Changing a Three-Helix Minibinder Against a 4-Vinyl Reductase Domain Protein

Our target was a 4-vinyl reductase (4VR) domain-containing protein from a Lokiarchaeota archaeon, a member of the Asgard archaea. The site we looked at was built mostly from helices, with a few loops and a strand at its edges. One end offered a small nonpolar patch, A26 and F27, with the basic residues R30 and R64 nearby. The middle held K71, V72, M75 and K76. The far end combined the acidic E141 with N145, the loop residues G151, L153 and P154, and the strand residues S155 and K157.

The target sequence was: MKVFEIGSNVKVIGQTIMSIVDAMGAFKARAYEYLEENGIKDIKDDGWYSAQGFLNVLKKNYERTGDSSLKVIGMKVPEKAVLPPQIDDIVGVLNLLDKTYQMNHQGGNIGNYSFTKTGDRTGTMVCDNPYPCAFDQALIESFMNKFRERGALPSVKHAEGDCRMEGANSCTYNIKW

The binder was a 63-residue protein of three helices. Helix 1 lay along the E141 and K157 end, helix 2 ran beside F27, and helix 3 reached from A26 past K76 towards L153. Its charged side chains made several salt bridges, including E4 and D5 with target K157, R9 and R12 with target E141, E21 with target R30 and R64, and E44 with target K76.

The starting binder sequence was: QDLEDILDRFDRYVSVDLIKELVELIETTDNPEEREEAIKSLEEIAAYAKFFLKEIIEYLEEQ

Nobody measured binding here: the structures, and every effect I describe, were computed by a structure prediction model. Each mutant was compared with the reference, meaning the best design up to that point.

1. The first mutant carried E21T and L22F, neighbours on helix 2. Predicted affinity for the E21T, L22F variant stayed about the same, so the reference did not change. In the reference, E21 formed salt bridges with target R30 and R64 and also touched F27 and T65; T21 kept only F27 and T65. F22 held the old leucine's contact with F27 and added A26, while the binder's L25 lost its contacts with both. The larger aromatic ring may have offset the lost charge pairs, though the two mutations were not separated.

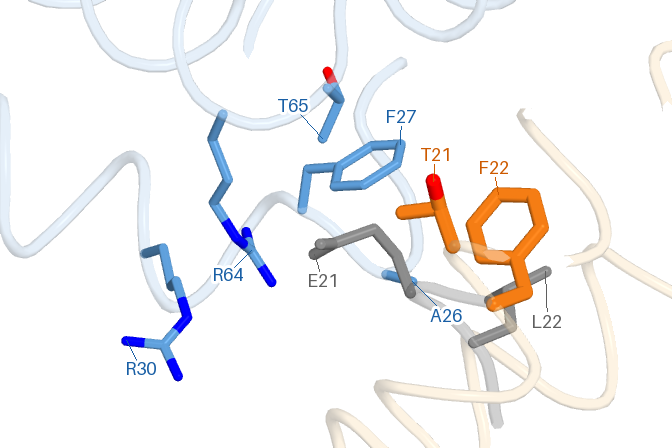
Close-up of E21T and L22F with target residues A26, F27, R30, R64 and T65; the old side chains are gray, the new ones orange and the target's residues blue. These views use one predicted model apiece and draw its polar contacts as dashes; some don't hold up in repeat predictions, and the text doesn't count them.

2. The next mutant combined E4K, on helix 1, with D17M, at the start of helix 2. Together, E4K and D17M made the modelled binding no different, and the reference stood. E4 had paired with target K157, and K4, now carrying the same charge as that lysine, made no lasting contact. D17 had only grazed T65 and S68, whereas M17 settled against T65. That added nonpolar contact may have made up for the lost salt bridge, but the pair cannot be split.

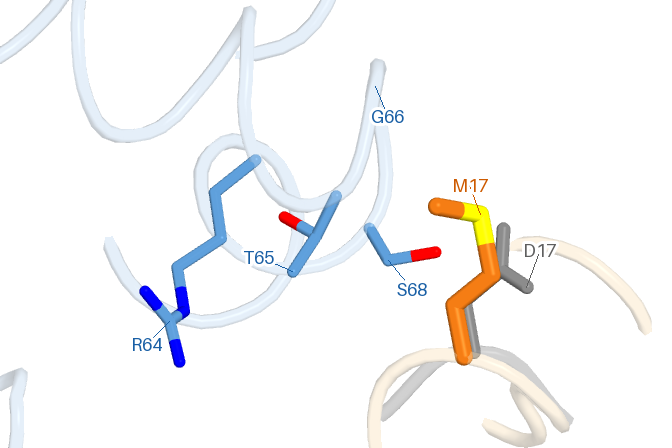
Close-up of D17M with target residues R64, T65, G66 and S68.

3. Then came R9I, a single mutation on helix 1. Under R9I, the interface with the target was predicted to become neither stronger nor weaker, and again the reference was kept. R9 had lain against target E141 and L153 and formed a salt bridge with E141. I9 kept L153 but, having no charge, gave up the salt bridge. Elsewhere the binder's D8 picked up a salt bridge with target K157, which may have balanced the loss.

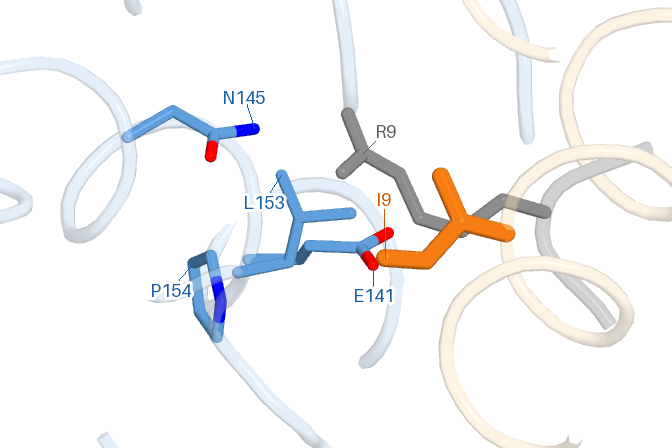
Close-up of R9I with target residues E141, N145, L153 and P154.

4. This mutant joined R9A, on helix 1, with E55K, near the end of helix 3. Relative to the reference, R9A with E55K was predicted to strengthen the association with the target, and this design became the new reference. A9 was too short to do more than brush E141, so the arginine's contacts were gone. E55 had made no steady contact, while K55 formed a hydrogen bond to the backbone of target G151 and lay against L153. The new lysine contacts probably outweighed what position 9 gave up, although neither mutation was tried alone here.

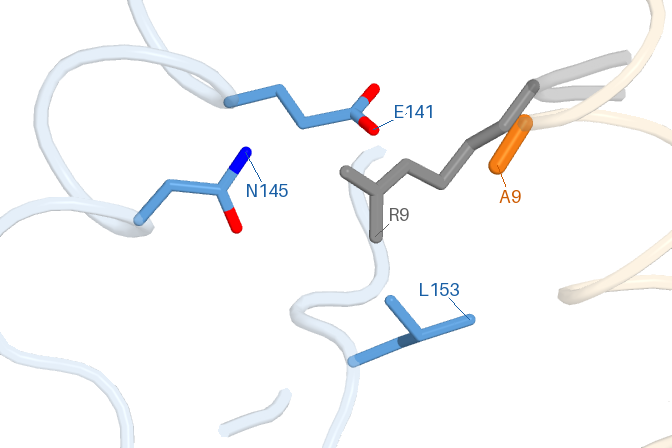
Close-up of R9A with target residues E141, N145 and L153.

5. Next were R12P, in helix 1, and E34G, in helix 3. Carrying R12P and E34G, the binder was probably a far weaker binder than the reference, which was retained. R12 had rested on target K71 and paired with E141; E34 had only skimmed A26 and A29. The model could not place this mutant reliably, so its new contacts cannot be read. Proline disrupts helices, which may be why the prediction fell apart, but E34G came along with it.

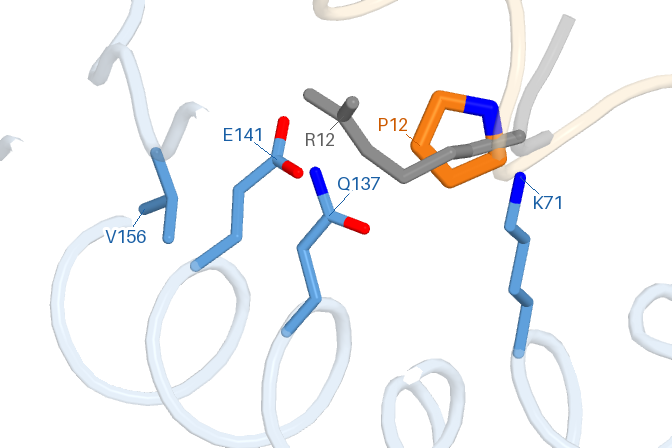
Close-up of R12P with target residues K71, Q137, E141 and V156.

6. Here L25F, on helix 2, was paired with E34R, on helix 3. Following L25F and E34R, the target was predicted to be bound far worse than by the reference, so neither mutation was carried forward. L25 had nestled against target A26 and F27, and E34 sat at the edge of A26 and A29. Once more the placement was unreliable. Phenylalanine is bulkier than leucine and may not have fitted, but the contacts cannot confirm that or separate it from E34R.

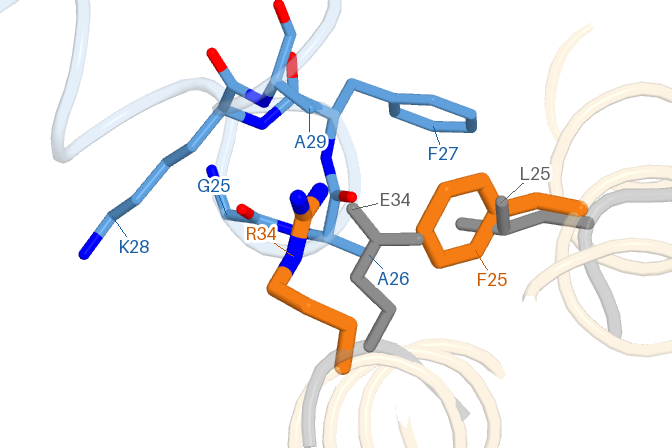
Close-up of L25F and E34R, laid onto the earlier design's pose, with target residues G25, A26, F27, K28 and A29.

7. The following mutant held L18R, on helix 2, and E44K, on helix 3. Predicted affinity for the L18R, E44K variant went down sharply, and the reference stayed put. L18 had lightly touched the nonpolar F27 and V72 of the target, and E44 had formed a salt bridge with K76. No dependable placement came back for the mutant. One likely cause is charge: arginine was set near a nonpolar patch, and lysine replaced the acid that had faced K76. Which mattered more is unknown.

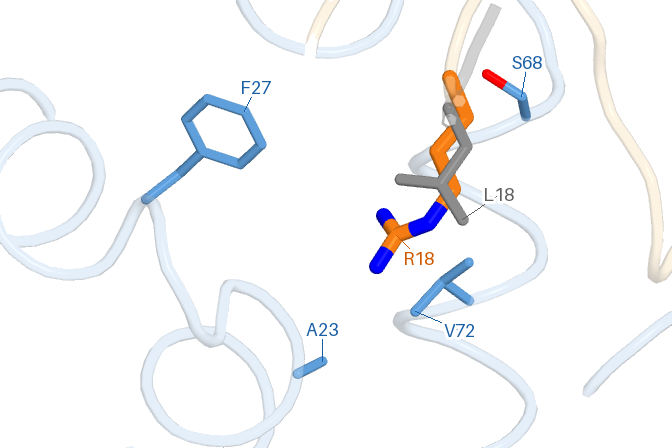
Close-up of L18R with target residues A23, F27, S68 and V72.

8. Two helix 1 mutations came next, D5Y and Y13I. D5Y and Y13I together made the predicted binding much weaker, leaving the reference as it was. D5 had given a hydrogen bond to target S155 and a salt bridge to K157. Y13 had lain on M75 and hydrogen-bonded to N145. The mutant's position on the target was too uncertain to interpret. Both replacements removed polar or charged groups that had partners, which may explain the drop, with the share of each unresolved.

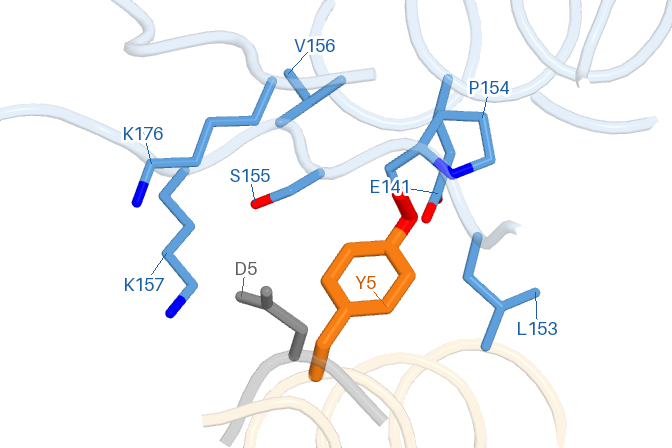
Close-up of D5Y with target residues E141, L153, P154, S155, V156, K157 and K176.

9. This time there was one mutation, L18Y, on helix 2. Under L18Y, the interface with the target was predicted to become far stronger, and the mutant became the new reference. Where L18 had only grazed target F27 and V72, Y18 sat firmly against both. The binder's E24 also gained a salt bridge with target R64, while S15 lost its hydrogen bond to S68. The larger aromatic side chain probably suited this nonpolar patch better than leucine did.

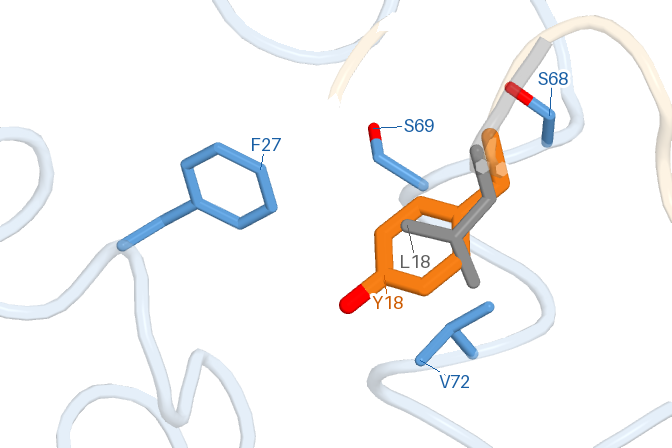
Close-up of L18Y with target residues F27, S68, S69 and V72.

10. Q1M, at the very start of the chain, was combined with D5Y on helix 1. Relative to the reference, Q1M with D5Y was predicted to weaken the association with the target greatly, so the reference held. M1 kept the contact with target L153 but lost glutamine's hydrogen bond to that residue's backbone. Y5 gained many contacts, with E141, L153, P154, S155 and V156, yet D5's salt bridge with K157 was gone. Losing that charge pair may have cost more than the new contacts returned, though contacts alone do not settle it.

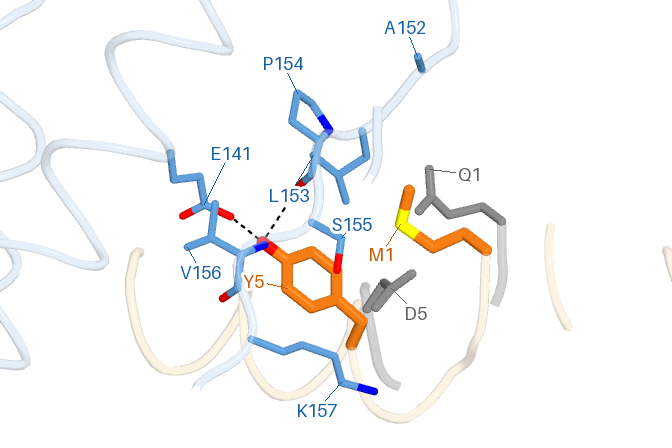
Close-up of Q1M and D5Y with target residues E141, A152, L153, P154, S155, V156 and K157.

11. Two helix 1 neighbours changed next, D11E and R12Q. Carrying D11E and R12Q, the binder was probably a weaker binder than the reference, which remained in place. D11 had paired with target K71, but E11 found no steady partner. R12 had touched K71 and paired with E141; Q12, being uncharged, lost that pairing and rested on A138 instead. A new salt bridge from the binder's D8 to K157 evidently did not compensate. The lost charge pairs are the likeliest reason.

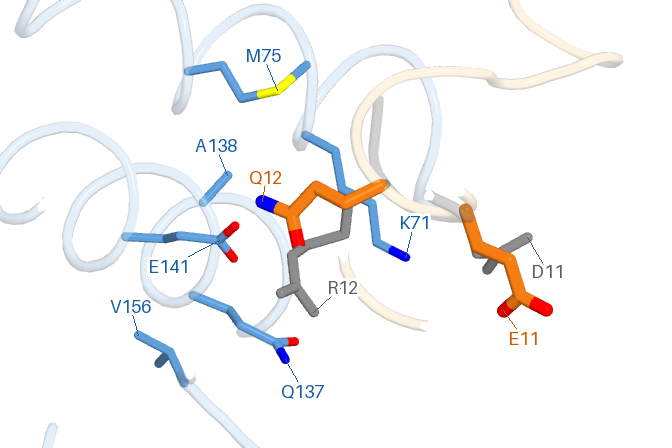
Close-up of D11E and R12Q with target residues K71, M75, Q137, A138, E141 and V156.

12. Y13F, on helix 1, was tried with E24Y, on helix 2. Following Y13F and E24Y, the target was predicted to be bound far worse than by the reference, and both mutations were dropped. F13 still lay on target M75, but without a hydroxyl it could not keep the hydrogen bond to N145. Y24 lost the salt bridge with R64 and made no steady contact. Loss of these polar partners may account for the fall, in proportions we cannot assign.

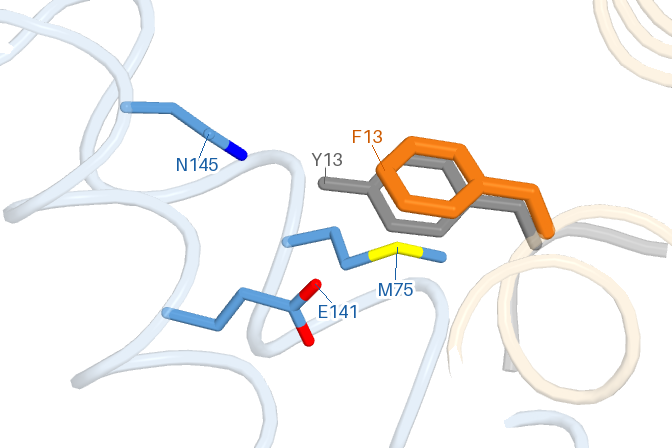
Close-up of Y13F with target residues M75, E141 and N145.

13. A9Q, on helix 1, was joined by S41E, on helix 3. Predicted affinity for the A9Q, S41E variant went up, and it became the new reference. A9 had barely reached E141; Q9 touched E141 and L153 and hydrogen-bonded to N145 and to the backbone of P154. S41 had been idle, while E41 formed a salt bridge with K76 and a hydrogen bond to the backbone of A26. The binder's E24 did lose its salt bridge with R64. The added polar contacts probably explain the gain, but credit is shared.

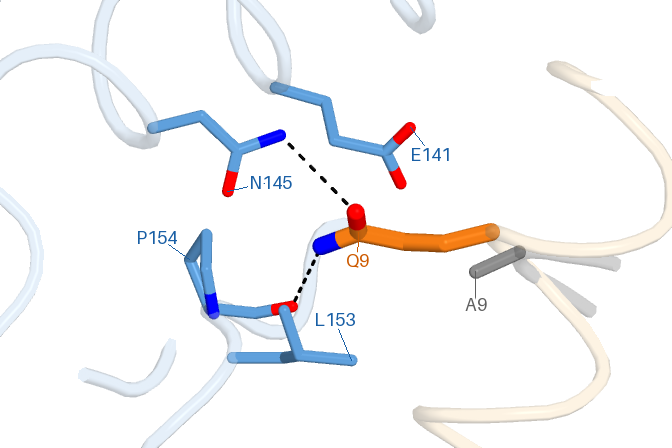
Close-up of A9Q with target residues E141, N145, L153 and P154.

14. Two helix 2 mutations followed, Y18F and L25A. Y18F and L25A together made the predicted binding much weaker, so the reference was unchanged. F18 kept the tyrosine's contacts with target F27 and V72. A25 still met F27 but no longer A26. The smaller alanine may have left that patch poorly covered, yet so modest a change in contacts does not explain so large a drop.

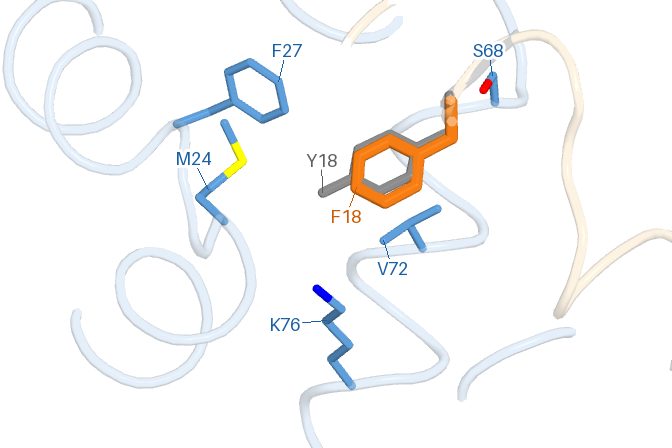
Close-up of Y18F with target residues M24, F27, S68, V72 and K76.

15. S15G, in the loop between helices 1 and 2, came with F51W, on helix 3. Under S15G and F51W, the interface with the target was predicted to become weaker, and the reference was kept. S15 had hydrogen-bonded to target S68; G15 has no side chain to do so. W51 held F51's contact with L153 and added R148. The lost hydrogen bond may have mattered, since the tryptophan gained contact, but the two were not tested apart.

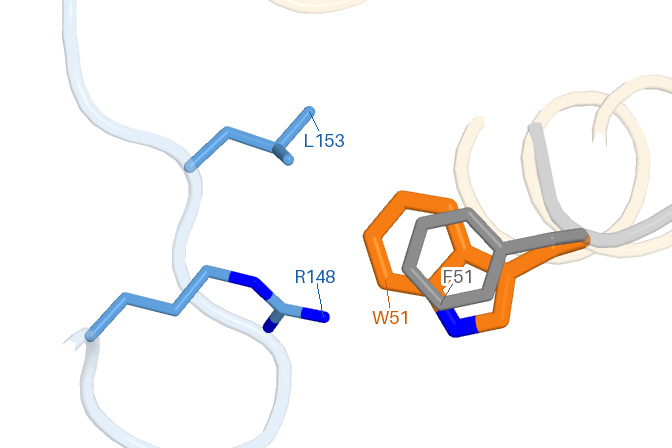
Close-up of F51W with target residues R148 and L153.

16. Next was K55I alone, on helix 3. Relative to the reference, K55I was predicted to weaken the association with the target greatly, so K55 stayed. The lysine had hydrogen-bonded to the backbone of target G151 despite sitting near the like-charged R148. I55 lay on L153 but could not make that hydrogen bond. The binder's R12 also lost its contact with A138. The polar contact was probably worth more than relief from the neighbouring positive charge.

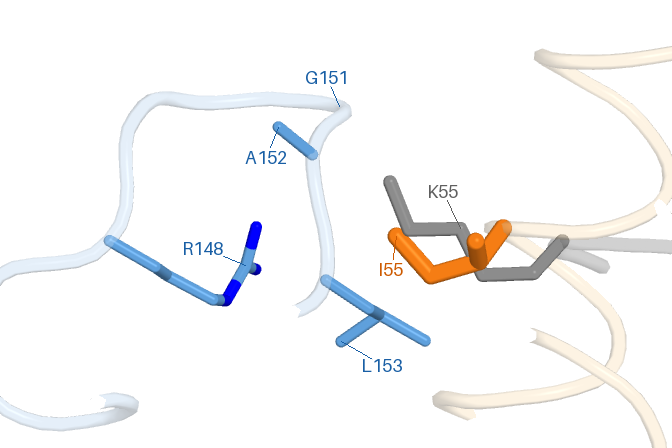
Close-up of K55I with target residues R148, G151, A152 and L153.

17. Q9A, on helix 1, was combined with D17Y, at the start of helix 2. Carrying Q9A and D17Y, the binder was probably a weaker binder than the reference, which was not replaced. A9 lost glutamine's hydrogen bonds to target N145 and the P154 backbone, along with its contact with L153. Y17 gained contacts with T65 and S68. The new aromatic contact apparently did not repay the lost polar ones, though D17Y may have done harm of its own.

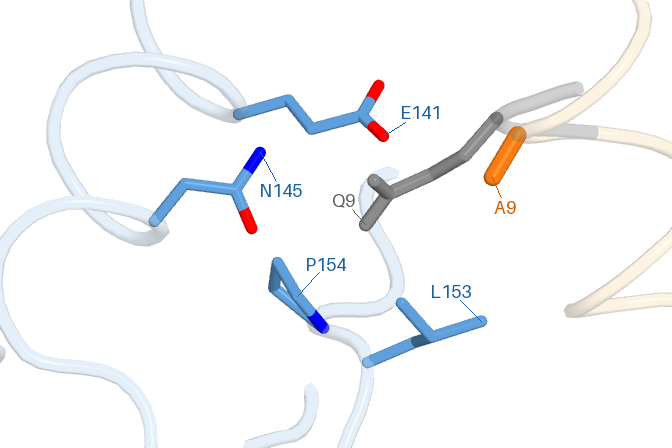
Close-up of Q9A with target residues E141, N145, L153 and P154.

The overall best was therefore the A9Q, S41E mutant. It differed from the starting design by R9Q, L18Y, S41E and E55K, and was predicted to bind far better than that start.

The final binder sequence was: QDLEDILDQFDRYVSVDYIKELVELIETTDNPEEREEAIKELEEIAAYAKFFLKKIIEYLEEQ

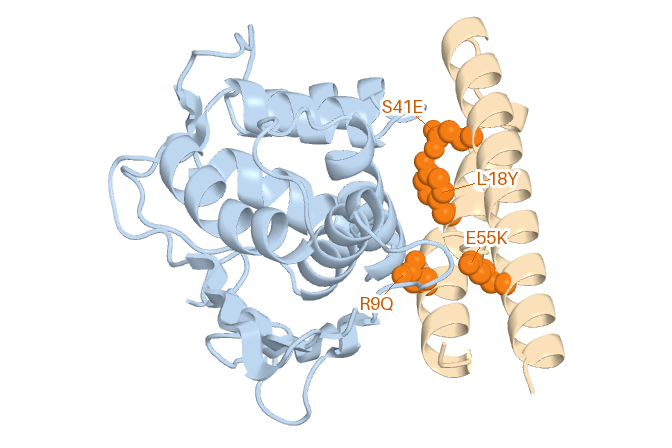
The whole final complex, with the target pale blue, the binder pale orange and the side chains that differ from the start shown as orange spheres.

What, then, did the predictions favor for this target? Beside F27 and V72, they favored a tyrosine at binder position 18, the clearest single gain. Arginine there and phenylalanine there both appeared in much weaker mutants, but each had a partner mutation. At position 25, leucine covered A26 and F27, and mutants with a larger or smaller side chain fared badly, again in company.

At the other end, position 55 favored a lysine that could reach the G151 backbone; isoleucine alone was much worse. Position 9 favored glutamine for N145 and the P154 backbone, though its gain and its loss both came in pairs. Keeping D5 for S155 and K157, R12 for E141, and Y13 for M75 and N145 looked wise, since every mutant that changed them was predicted weaker, always alongside another change. An acid at position 41, facing K76, was also favored, with the same doubt.

Not every charge pair was essential: mutants without E4 or E21 held level when a nonpolar contact was added nearby. What to avoid was proline within helix 1, positive charge facing K76 or the F27 patch, and trading a well-partnered polar side chain for a greasy one merely to gain contact.